The binder covers a largely helical surface of CmtR, a Cd(II)/Pb(II)-sensing transcriptional regulator from Janibacter. Leucine, methionine and alanine side chains form the middle of this surface, with histidines and charged residues around the edge. Binding has not been measured, and every structure and effect described here is a computed prediction.

Target sequence: MLTINTRLDAMHRLGRALADPTRSQILLTLLDSPAYPAELARDPDLTRSNVSNHLACLRDCGIVIAEHEGRRTRYEIVDSHLAQALAALVDITPAVDESSPCIDPGCLVPDCCAGEVDA

Starting binder, 79 residues: SSSSSSKDLEDAIALILGILLIAAYFLIKEKDDGDKDAIKEIYKDFKKDLEDAAKEYGIPDEIVKIALKMLEALFKKLT

Computed backbone of the complex, before any changes:
């Protein structure tokens, strides 16, 4: 059985991997599709060595996986559930600002608000 | 908000992000199973985890309020 401190330490390490602005930008790109480091380095604020170092960190933390394709390495998020979790975290920031527009705030009917009035 | 707390704030944000990511991961897995009672238990468990983390690491109340609001938004989004 893991102690509370061991579990919280693992959560800290994961959170620190996410909290870097450059790693966050890389993760947002990978949420759209797998990518090569050269594609990620096209951002004018990123260099190839910076991108490679951040991808290594994300890989070592278990967030992304590297797939070798001859001379190139393709990176993608390791798991579809993790990708959905990351996407949900990104989505809730604007949704927190927009949470008041839902017509029925106590709605237990899953399709009521989502299918007709709201994107 | 004070300069002596900036590293502690970064640590608190990192811990909260880790808890929220893991909460979202489990909510998604239980949503795939369609077990609404399990989803509510996950919400309760991770709310307690945020409150326990706040006590253990001395996380400022205003940050805890934001984290709880984010957890609630995850629950609404994923259920």
């Amino acid at each position: 059985m893991l102690t509370i401190n061991t579990r919280l330490d693992a959560m800290h390490r994961l959170g620190r991997a996410l909290a870097d602005p450059t790693r966050s930008q890389i993760l947002l790109t990978l949420l759209d599709s797998p990518a090569y480091p050269a594609e990620l380095a096209r951002d004018p604020d990123l260099t190839r060595s910076n991108v490679s170092n951040h991808l290594a960190c994300l890989r070592d933390c278990g967030i992304v996986i590297a797939e070798h394709e001859g001379r190139r390495t393709r990176y993608e998020i390791v798991d579809s559930h993790l990708a959905q979790a990351l996407a949900a975290l990104v989505d809730i920031t604007p949704a927190v600002d927009e949470s008041s527009p839902c017509i029925d705030p106590g709605c237990l009917v899953p399709d009521c608000c989502a299918g007709e009035v709201d994107a | 908000s004070s300069s002596s707390s900036s590293k502690d704030l970064e640590d608190a944000i990192a811990l909260i992000l880790g808890i929220l990511l893991i909460a979202a991961y489990f909510l998604i897995k239980e949503k795939d199973d369609g077990d609404k009672d399990a989803i509510k238990e996950i919400y309760k468990d991770f709310k307690k985890d945020l409150e326990d983390a706040a006590k253990e690491y001395g996380i400022p109340d205003e940050i805890v309020k934001i984290a709880l609001k984010m957890l609630e938004a995850l629950f609404k989004k994923l259920t």

The binder's first helix lies across the hydrophobic middle, with the second and third helices contributing at either side. Each mutant is made from the best design so far, the incumbent, and compared with it. Residues belong to the binder unless assigned to the target.

Here glutamate in place of Asp11 and tryptophan in place of Gly18 are examined together. Predicted binding is diminished, and the starting design stays. The indole reaches target Met11, Leu14, Gly15, Leu18 and Ile63, yet Ile22 loses target Leu14. Glu11 also gives up the aspartate's salt bridge to target Arg16 and its backbone hydrogen bond to target His12, so crowding or lost polar contacts could be responsible.

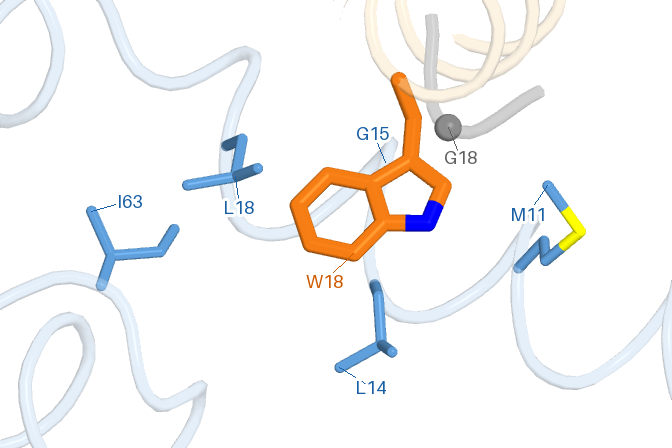
Tryptophan (new side chain, orange) in place of Gly18 (old residue, gray), with target Met11, Leu14, Gly15, Leu18 and Ile63 in blue. In every panel, a dashed line is a polar contact in that particular model; only those that persist from model to model count as bonds in the text.

With threonine in place of Ile28 and tyrosine in place of Lys69, the modelled association seems to hold, and neither is adopted. Thr28, on the first helix, trades contact with target Ala85 for a hydrogen bond to the backbone of target His81, perhaps an even exchange. Tyr69 finds no lasting partner.

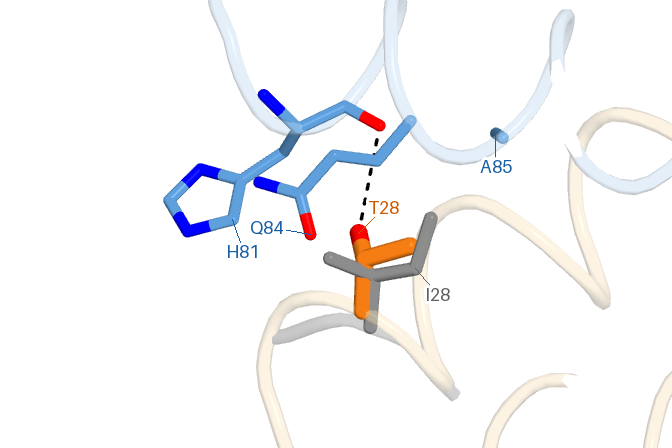
Threonine in place of Ile28 beside target His81, Gln84 and Ala85, with the old binder superimposed on the new pose.

In this model, methionine in place of Tyr25, asparagine in place of Ala53 and arginine in place of Lys69 appear to leave the binder worse at binding, and the mutant is dropped. Met25 retains target Leu82 but loses the ring's contact with target His81. Positions 53 and 69 only graze the target before and after, and no single cause is isolated.

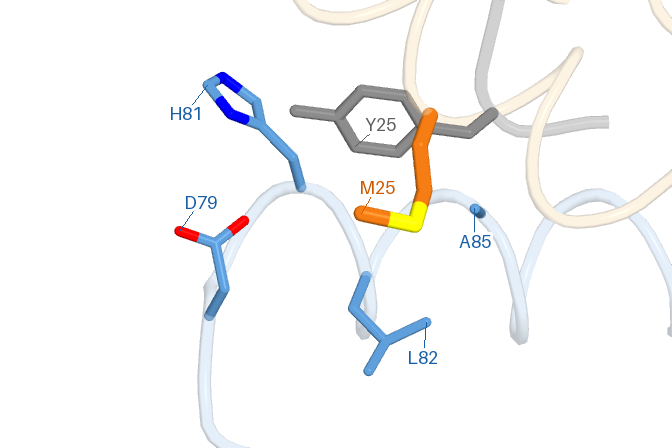
Methionine in place of Tyr25, near target Asp79, His81 and Leu82.

Within the binder, valine in place of Tyr25, serine in place of Asp32 and leucine in place of Tyr57 do not appreciably alter predicted affinity, so the incumbent stands. Positions 25 and 32 both release target His81, and position 57 releases target Leu8. The contacts do not explain this tolerance, which cautions against blaming the previous result on target His81 alone.

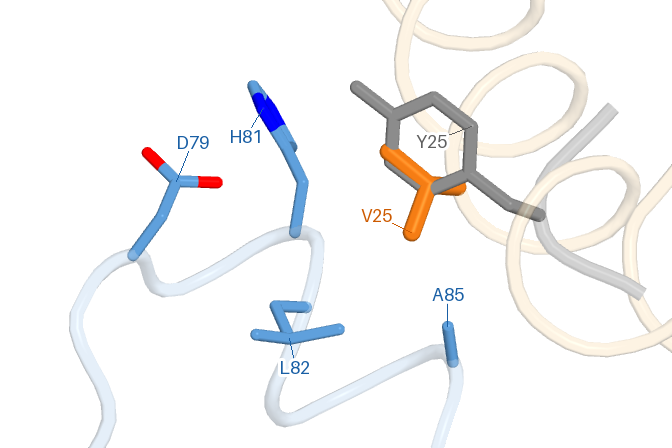
Valine in place of Tyr25, near target Asp79, His81 and Leu82.

Relative to the incumbent, alanine in place of Ile19 and histidine in place of Tyr57 give a roughly equivalent predicted binder, which is not retained. Ala19 still meets target Met11, suggesting that little bulk is needed there. His57, on the second helix, leaves target Leu8 and only brushes target His12.

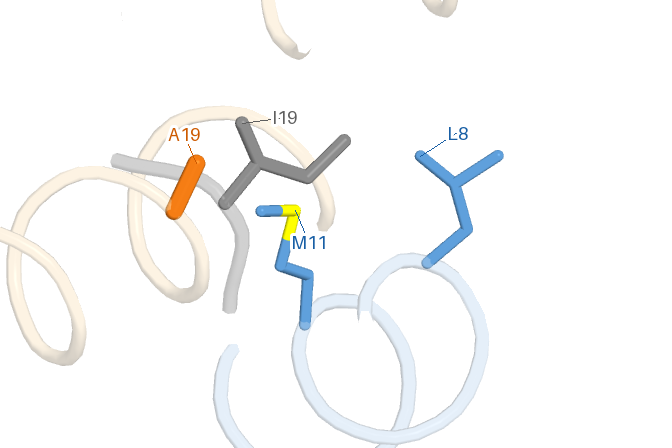
Alanine in place of Ile19, with target Leu8 and Met11.

Threonine in place of Leu15 and methionine in place of Ile28 are examined next. Computed binding is essentially unaffected, and the incumbent remains. Flexible, nonpolar Met28 preserves the contacts with target His81, Gln84 and Ala85. The shorter Thr15 loses target Leu8 and most of its contact with target His12, at little apparent cost.

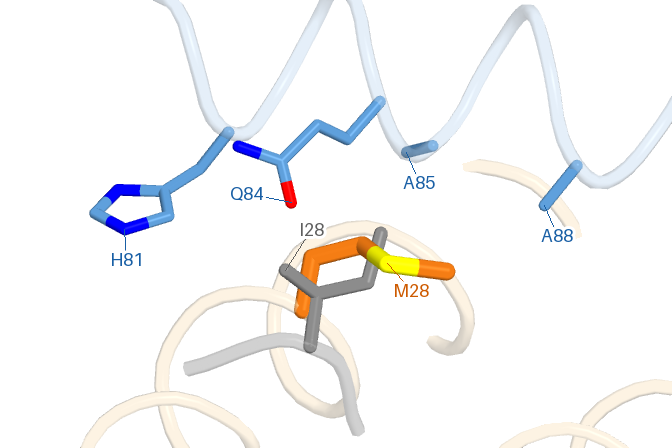
Methionine in place of Ile28, with target His81, Gln84, Ala85 and Ala88.

With valine in place of both Ile19 and Leu74, the predicted association seems to hold, and the design is left as it was. Val19 keeps target Met11. On the third helix, Val74 keeps target Ile92 but no longer reaches target Ala88 or Leu89, so some trimming of this flank appears tolerable.

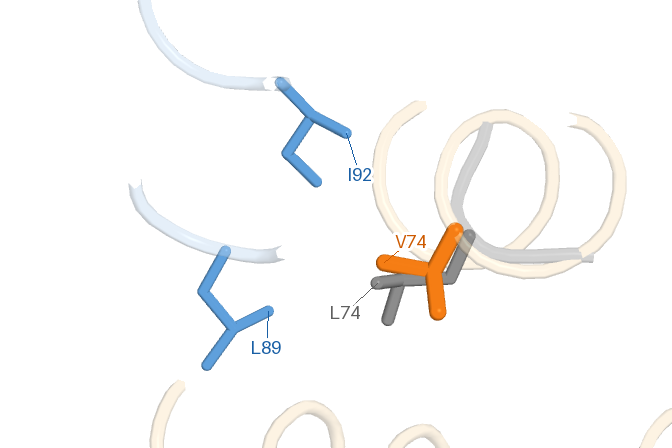
Valine in place of Leu74 near target Leu89 and Ile92, with the old binder overlaid on the new pose.

As modelled, methionine in place of Ala24 and threonine in place of Lys29 appear to weaken binding, and both are discarded. Met24 extends beyond target Ala85 to target Ala88 and Leu89, and Thr29 adds a hydrogen bond to target His81. Lys77, however, loses target Ala88. The longer side chain at 24 may be intruding on space that the third helix already uses.

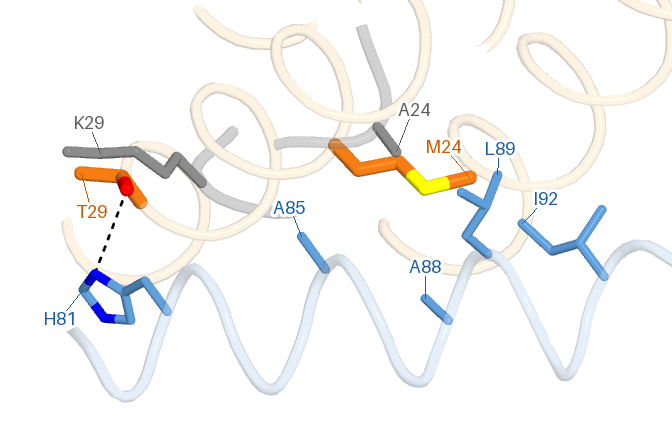
Methionine in place of Ala24 and threonine in place of Lys29, with target His81, Ala85, Ala88 and Leu89.

Placing threonine in place of Ile22 and tyrosine in place of Asp49 increases the binder's predicted affinity, and this mutant becomes the incumbent. On the second helix, a salt bridge to target Arg7 gives way to an aromatic ring resting against target Ile4 and Met11. Thr22 keeps target Met11 but loses target Leu14. Burial of nonpolar surface by the tyrosine is a plausible source of the gain, although neither mutation is tested alone.

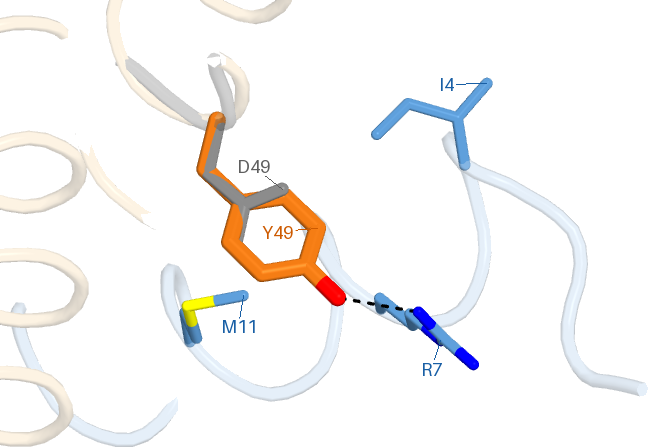
Tyrosine in place of Asp49 beside target Ile4, Arg7 and Met11, with the old binder superimposed on the new pose.

Relative to this new incumbent, serine in place of Tyr25 and isoleucine in place of Met70 make a poorer predicted binder, which is set aside. Ser25 loses the tyrosine's hydrogen bond to target Asp79 and only skims target His81 and Leu82. Ile70 likewise loosens contact with target Ile92. Reduced coverage at either site could account for the decline.

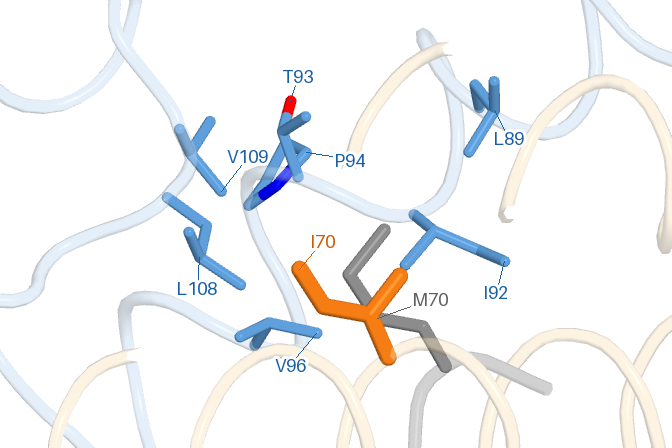
Isoleucine in place of Met70, with nearby target residues including Leu89, Ile92 and Val96.

Here the mutant carries histidine in place of Leu17 and tyrosine in place of Lys29. Expected binding is about the same, and neither is kept. His17 gives up the leucine's contacts with target Gly106 and Leu108, while Tyr29 stays against target His81. Leu21 and Leu74 also lose target Leu89, and the contacts do not show what offsets these losses.

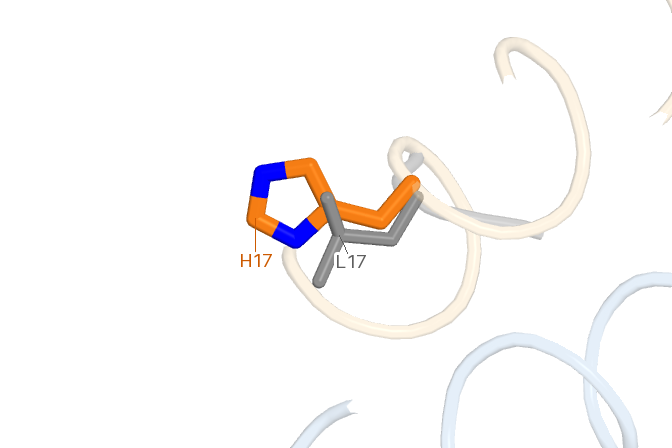
Histidine in place of Leu17, with the old binder overlaid on the new pose and no target residue near enough to draw.

With tryptophan in place of Leu15, lysine in place of Leu21 and valine in place of Ile28, the predicted association deteriorates sharply, and the mutant is rejected. It cannot be placed reliably on the target, so its contacts are unknown. In the incumbent, Leu21 sits among target Leu14, Leu18, Leu82, Ala85, Leu86 and Leu89. Burying a charge in that pocket is a likely cause, though the other mutations may contribute.

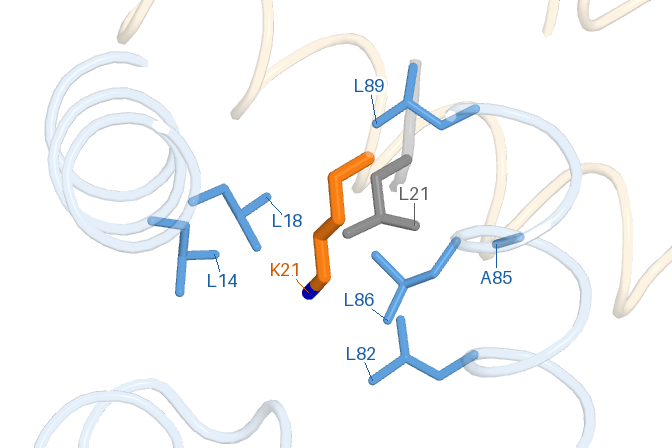
Lysine in place of Leu21, with target Leu14, Leu18, Leu82, Ala85, Leu86 and Leu89.

In this model, lysine in place of Ile13, threonine in place of Gly18 and leucine in place of Ile28 appear to leave the binder far worse at binding, and none is carried forward. Leu28 preserves the old contacts, and Lys13 gains target Val109. Thr18 hydrogen-bonds to the target backbone at Met11 and Gly15, but Leu21 loses target Leu14. A side chain at 18 may keep the first helix from seating closely.

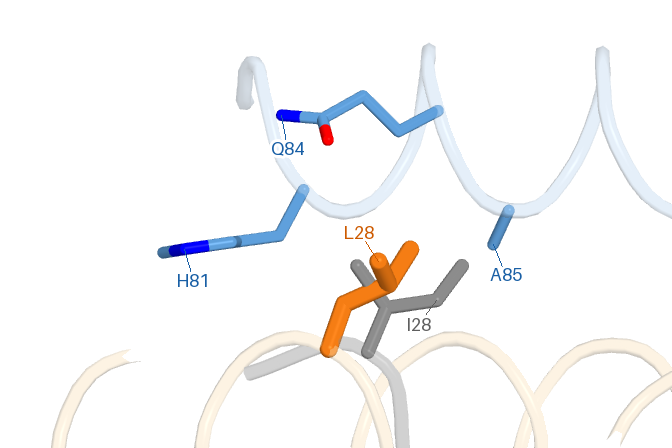
Leucine in place of Ile28, with target His81, Gln84 and Ala85.

Within the first helix, valine in place of Ile13, leucine in place of Gly18 and methionine in place of Ala24 greatly decrease predicted affinity, leaving the incumbent in place. No dependable bound arrangement emerges. Gly18 and Ala24 both face the target, so enlarging them together plausibly obstructs the fit.

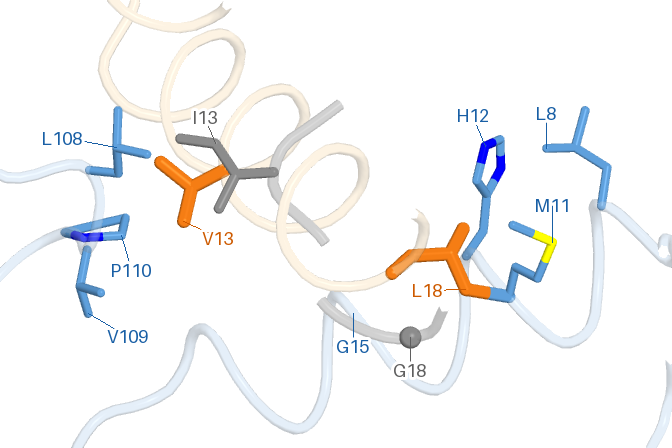
Leucine in place of Gly18 and valine in place of Ile13, with target residues including Met11, Gly15 and Val109.

Compared with the incumbent, valine in place of Ala24, arginine in place of Ile28 and isoleucine in place of Lys77 make a much poorer predicted binder, which is dropped. Val24 still meets target Ala85, while Arg28 hydrogen-bonds to target Gln84 but leaves target His81 and Ala85. Ile77 forfeits target Ala88 and the salt bridge to target Asp91. The distant bridge from Asp11 to target Arg16 also disappears, suggesting a wider disturbance.

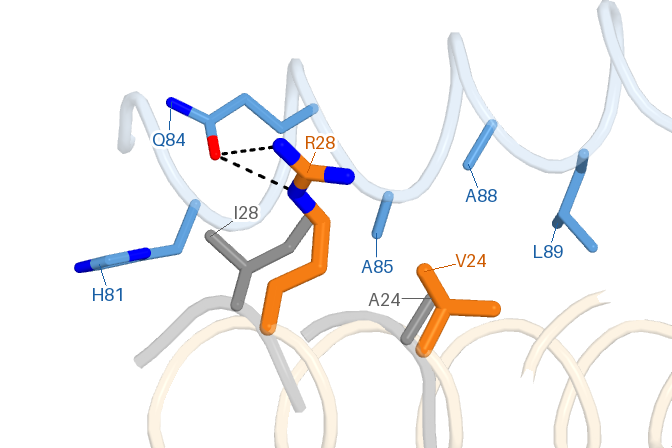
Arginine in place of Ile28 and valine in place of Ala24, with target His81, Gln84, Ala85 and Ala88.

Here valine in place of Asp52 is examined with arginine in place of both Tyr57 and Lys69. Predicted binding is enhanced, and all three join the incumbent. Whereas Tyr57 only grazes target His12, Arg57 forms a salt bridge with target Asp9, hydrogen-bonds to target Asn5 and lies along target Leu8. Val52 adds nonpolar contact with target Ile4, although Phe46 loses target Met11. Arg69 has no stable partner, so the second-helix pair probably supplies the gain.

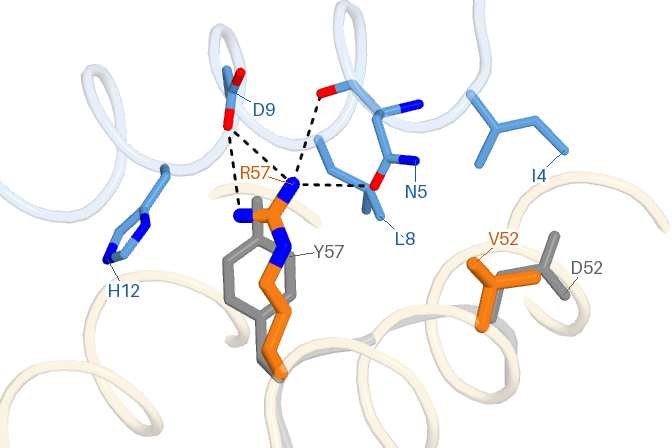
Arginine in place of Tyr57 and valine in place of Asp52, with target Ile4, Asn5, Leu8, Asp9 and His12.

With isoleucine in place of Gly18 and alanine in place of Thr22, the computed association deteriorates markedly, and both are discarded. Ile18 presses against target Met11, Leu14 and Gly15, while Ala22 scarcely reaches target Met11. Leu21 loses target Leu14 and Leu18, as might happen if the branched side chain at 18 levered it partly out of its pocket.

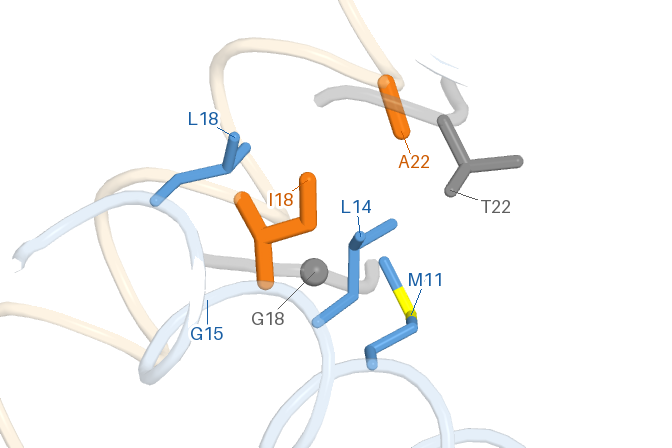
Isoleucine in place of Gly18 and alanine in place of Thr22, with target Met11, Leu14, Gly15 and Leu18.

In the prediction, phenylalanine in place of Gly18 and tyrosine in place of Lys29 leave the binder much worse at binding, and the incumbent stands. The phenyl ring meets target Met11, His12, Leu14 and Gly15, but Leu15 and Ala53 lose target Leu8, Val52 loses target Ile4, and position 29 loses target His81. Because an earlier mutant tolerates Tyr29, bulk at 18 is the likelier cause.

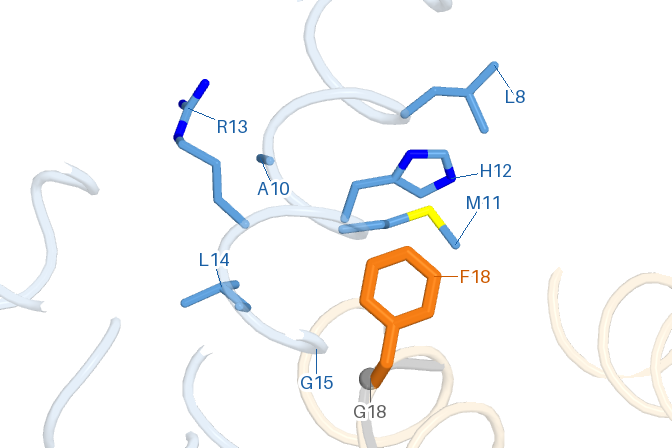
Phenylalanine in place of Gly18 near target Met11, His12, Leu14 and Gly15, with the old binder superimposed on the new pose.

Within the binder, glutamate in place of Asp32 and leucine in place of Pro60 leave predicted affinity about level, and neither is adopted. Glu32 keeps the hydrogen bond to target His81 and also leans on that residue, while Leu60, in a loop, does not engage the target. Elsewhere Asp11 gains contact with target His12 as Arg57 loses target Leu8 and the backbone of target Asn5, changes that may cancel.

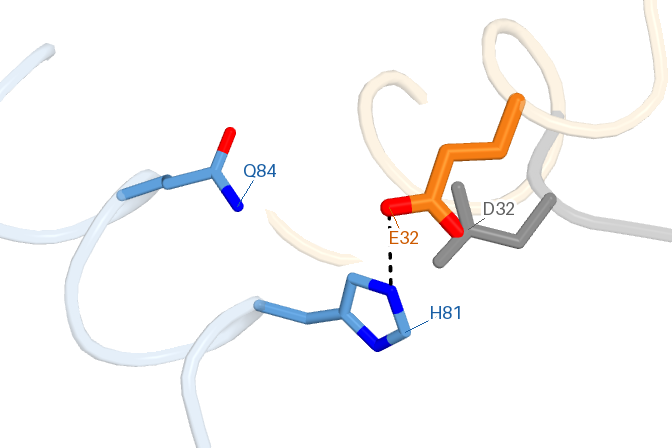
Glutamate in place of Asp32, with target His81 and Gln84.

The best design overall carries threonine in place of Ile22, tyrosine in place of Asp49, valine in place of Asp52, and arginine in place of Tyr57 and Lys69. It is predicted to bind far better than the starting design, and its interface is modelled with confidence.

Final sequence: SSSSSSKDLEDAIALILGILLTAAYFLIKEKDDGDKDAIKEIYKDFKKYLEVAAKERGIPDEIVKIALRMLEALFKKLT

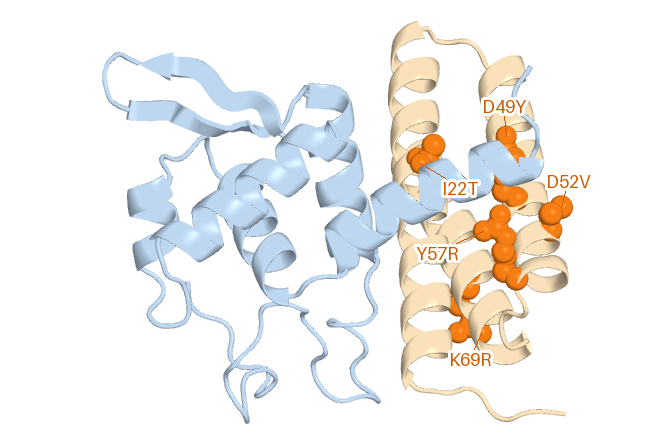
The whole final complex, with the target in pale blue, the binder in pale orange and side chains that differ from the start as orange spheres.

The predictions favor a closely seated first helix, with Leu21 in the target's leucine-rich pocket and very small residues at 18 and 24. Every mutant that enlarges Gly18 or Ala24 fares worse, even when it gains contacts, although each also carries other mutations. Tyrosine at 25 suits target Asp79, His81 and Leu82, with valine tolerated, and an uncharged isoleucine, methionine or threonine serves at 28.

On the second helix, the favored combination is aromatic Tyr49 and nonpolar Val52 around target Ile4, with positively charged Arg57 facing target Asn5 and Asp9. On the third, it is nonpolar Met70 and Leu74 against target Ile92, with Lys77 paired to target Asp91. The predictions argue against a charge at 21 and bulk at 18 or 24, and more tentatively against removing the polar contacts of Asp11 and Lys77.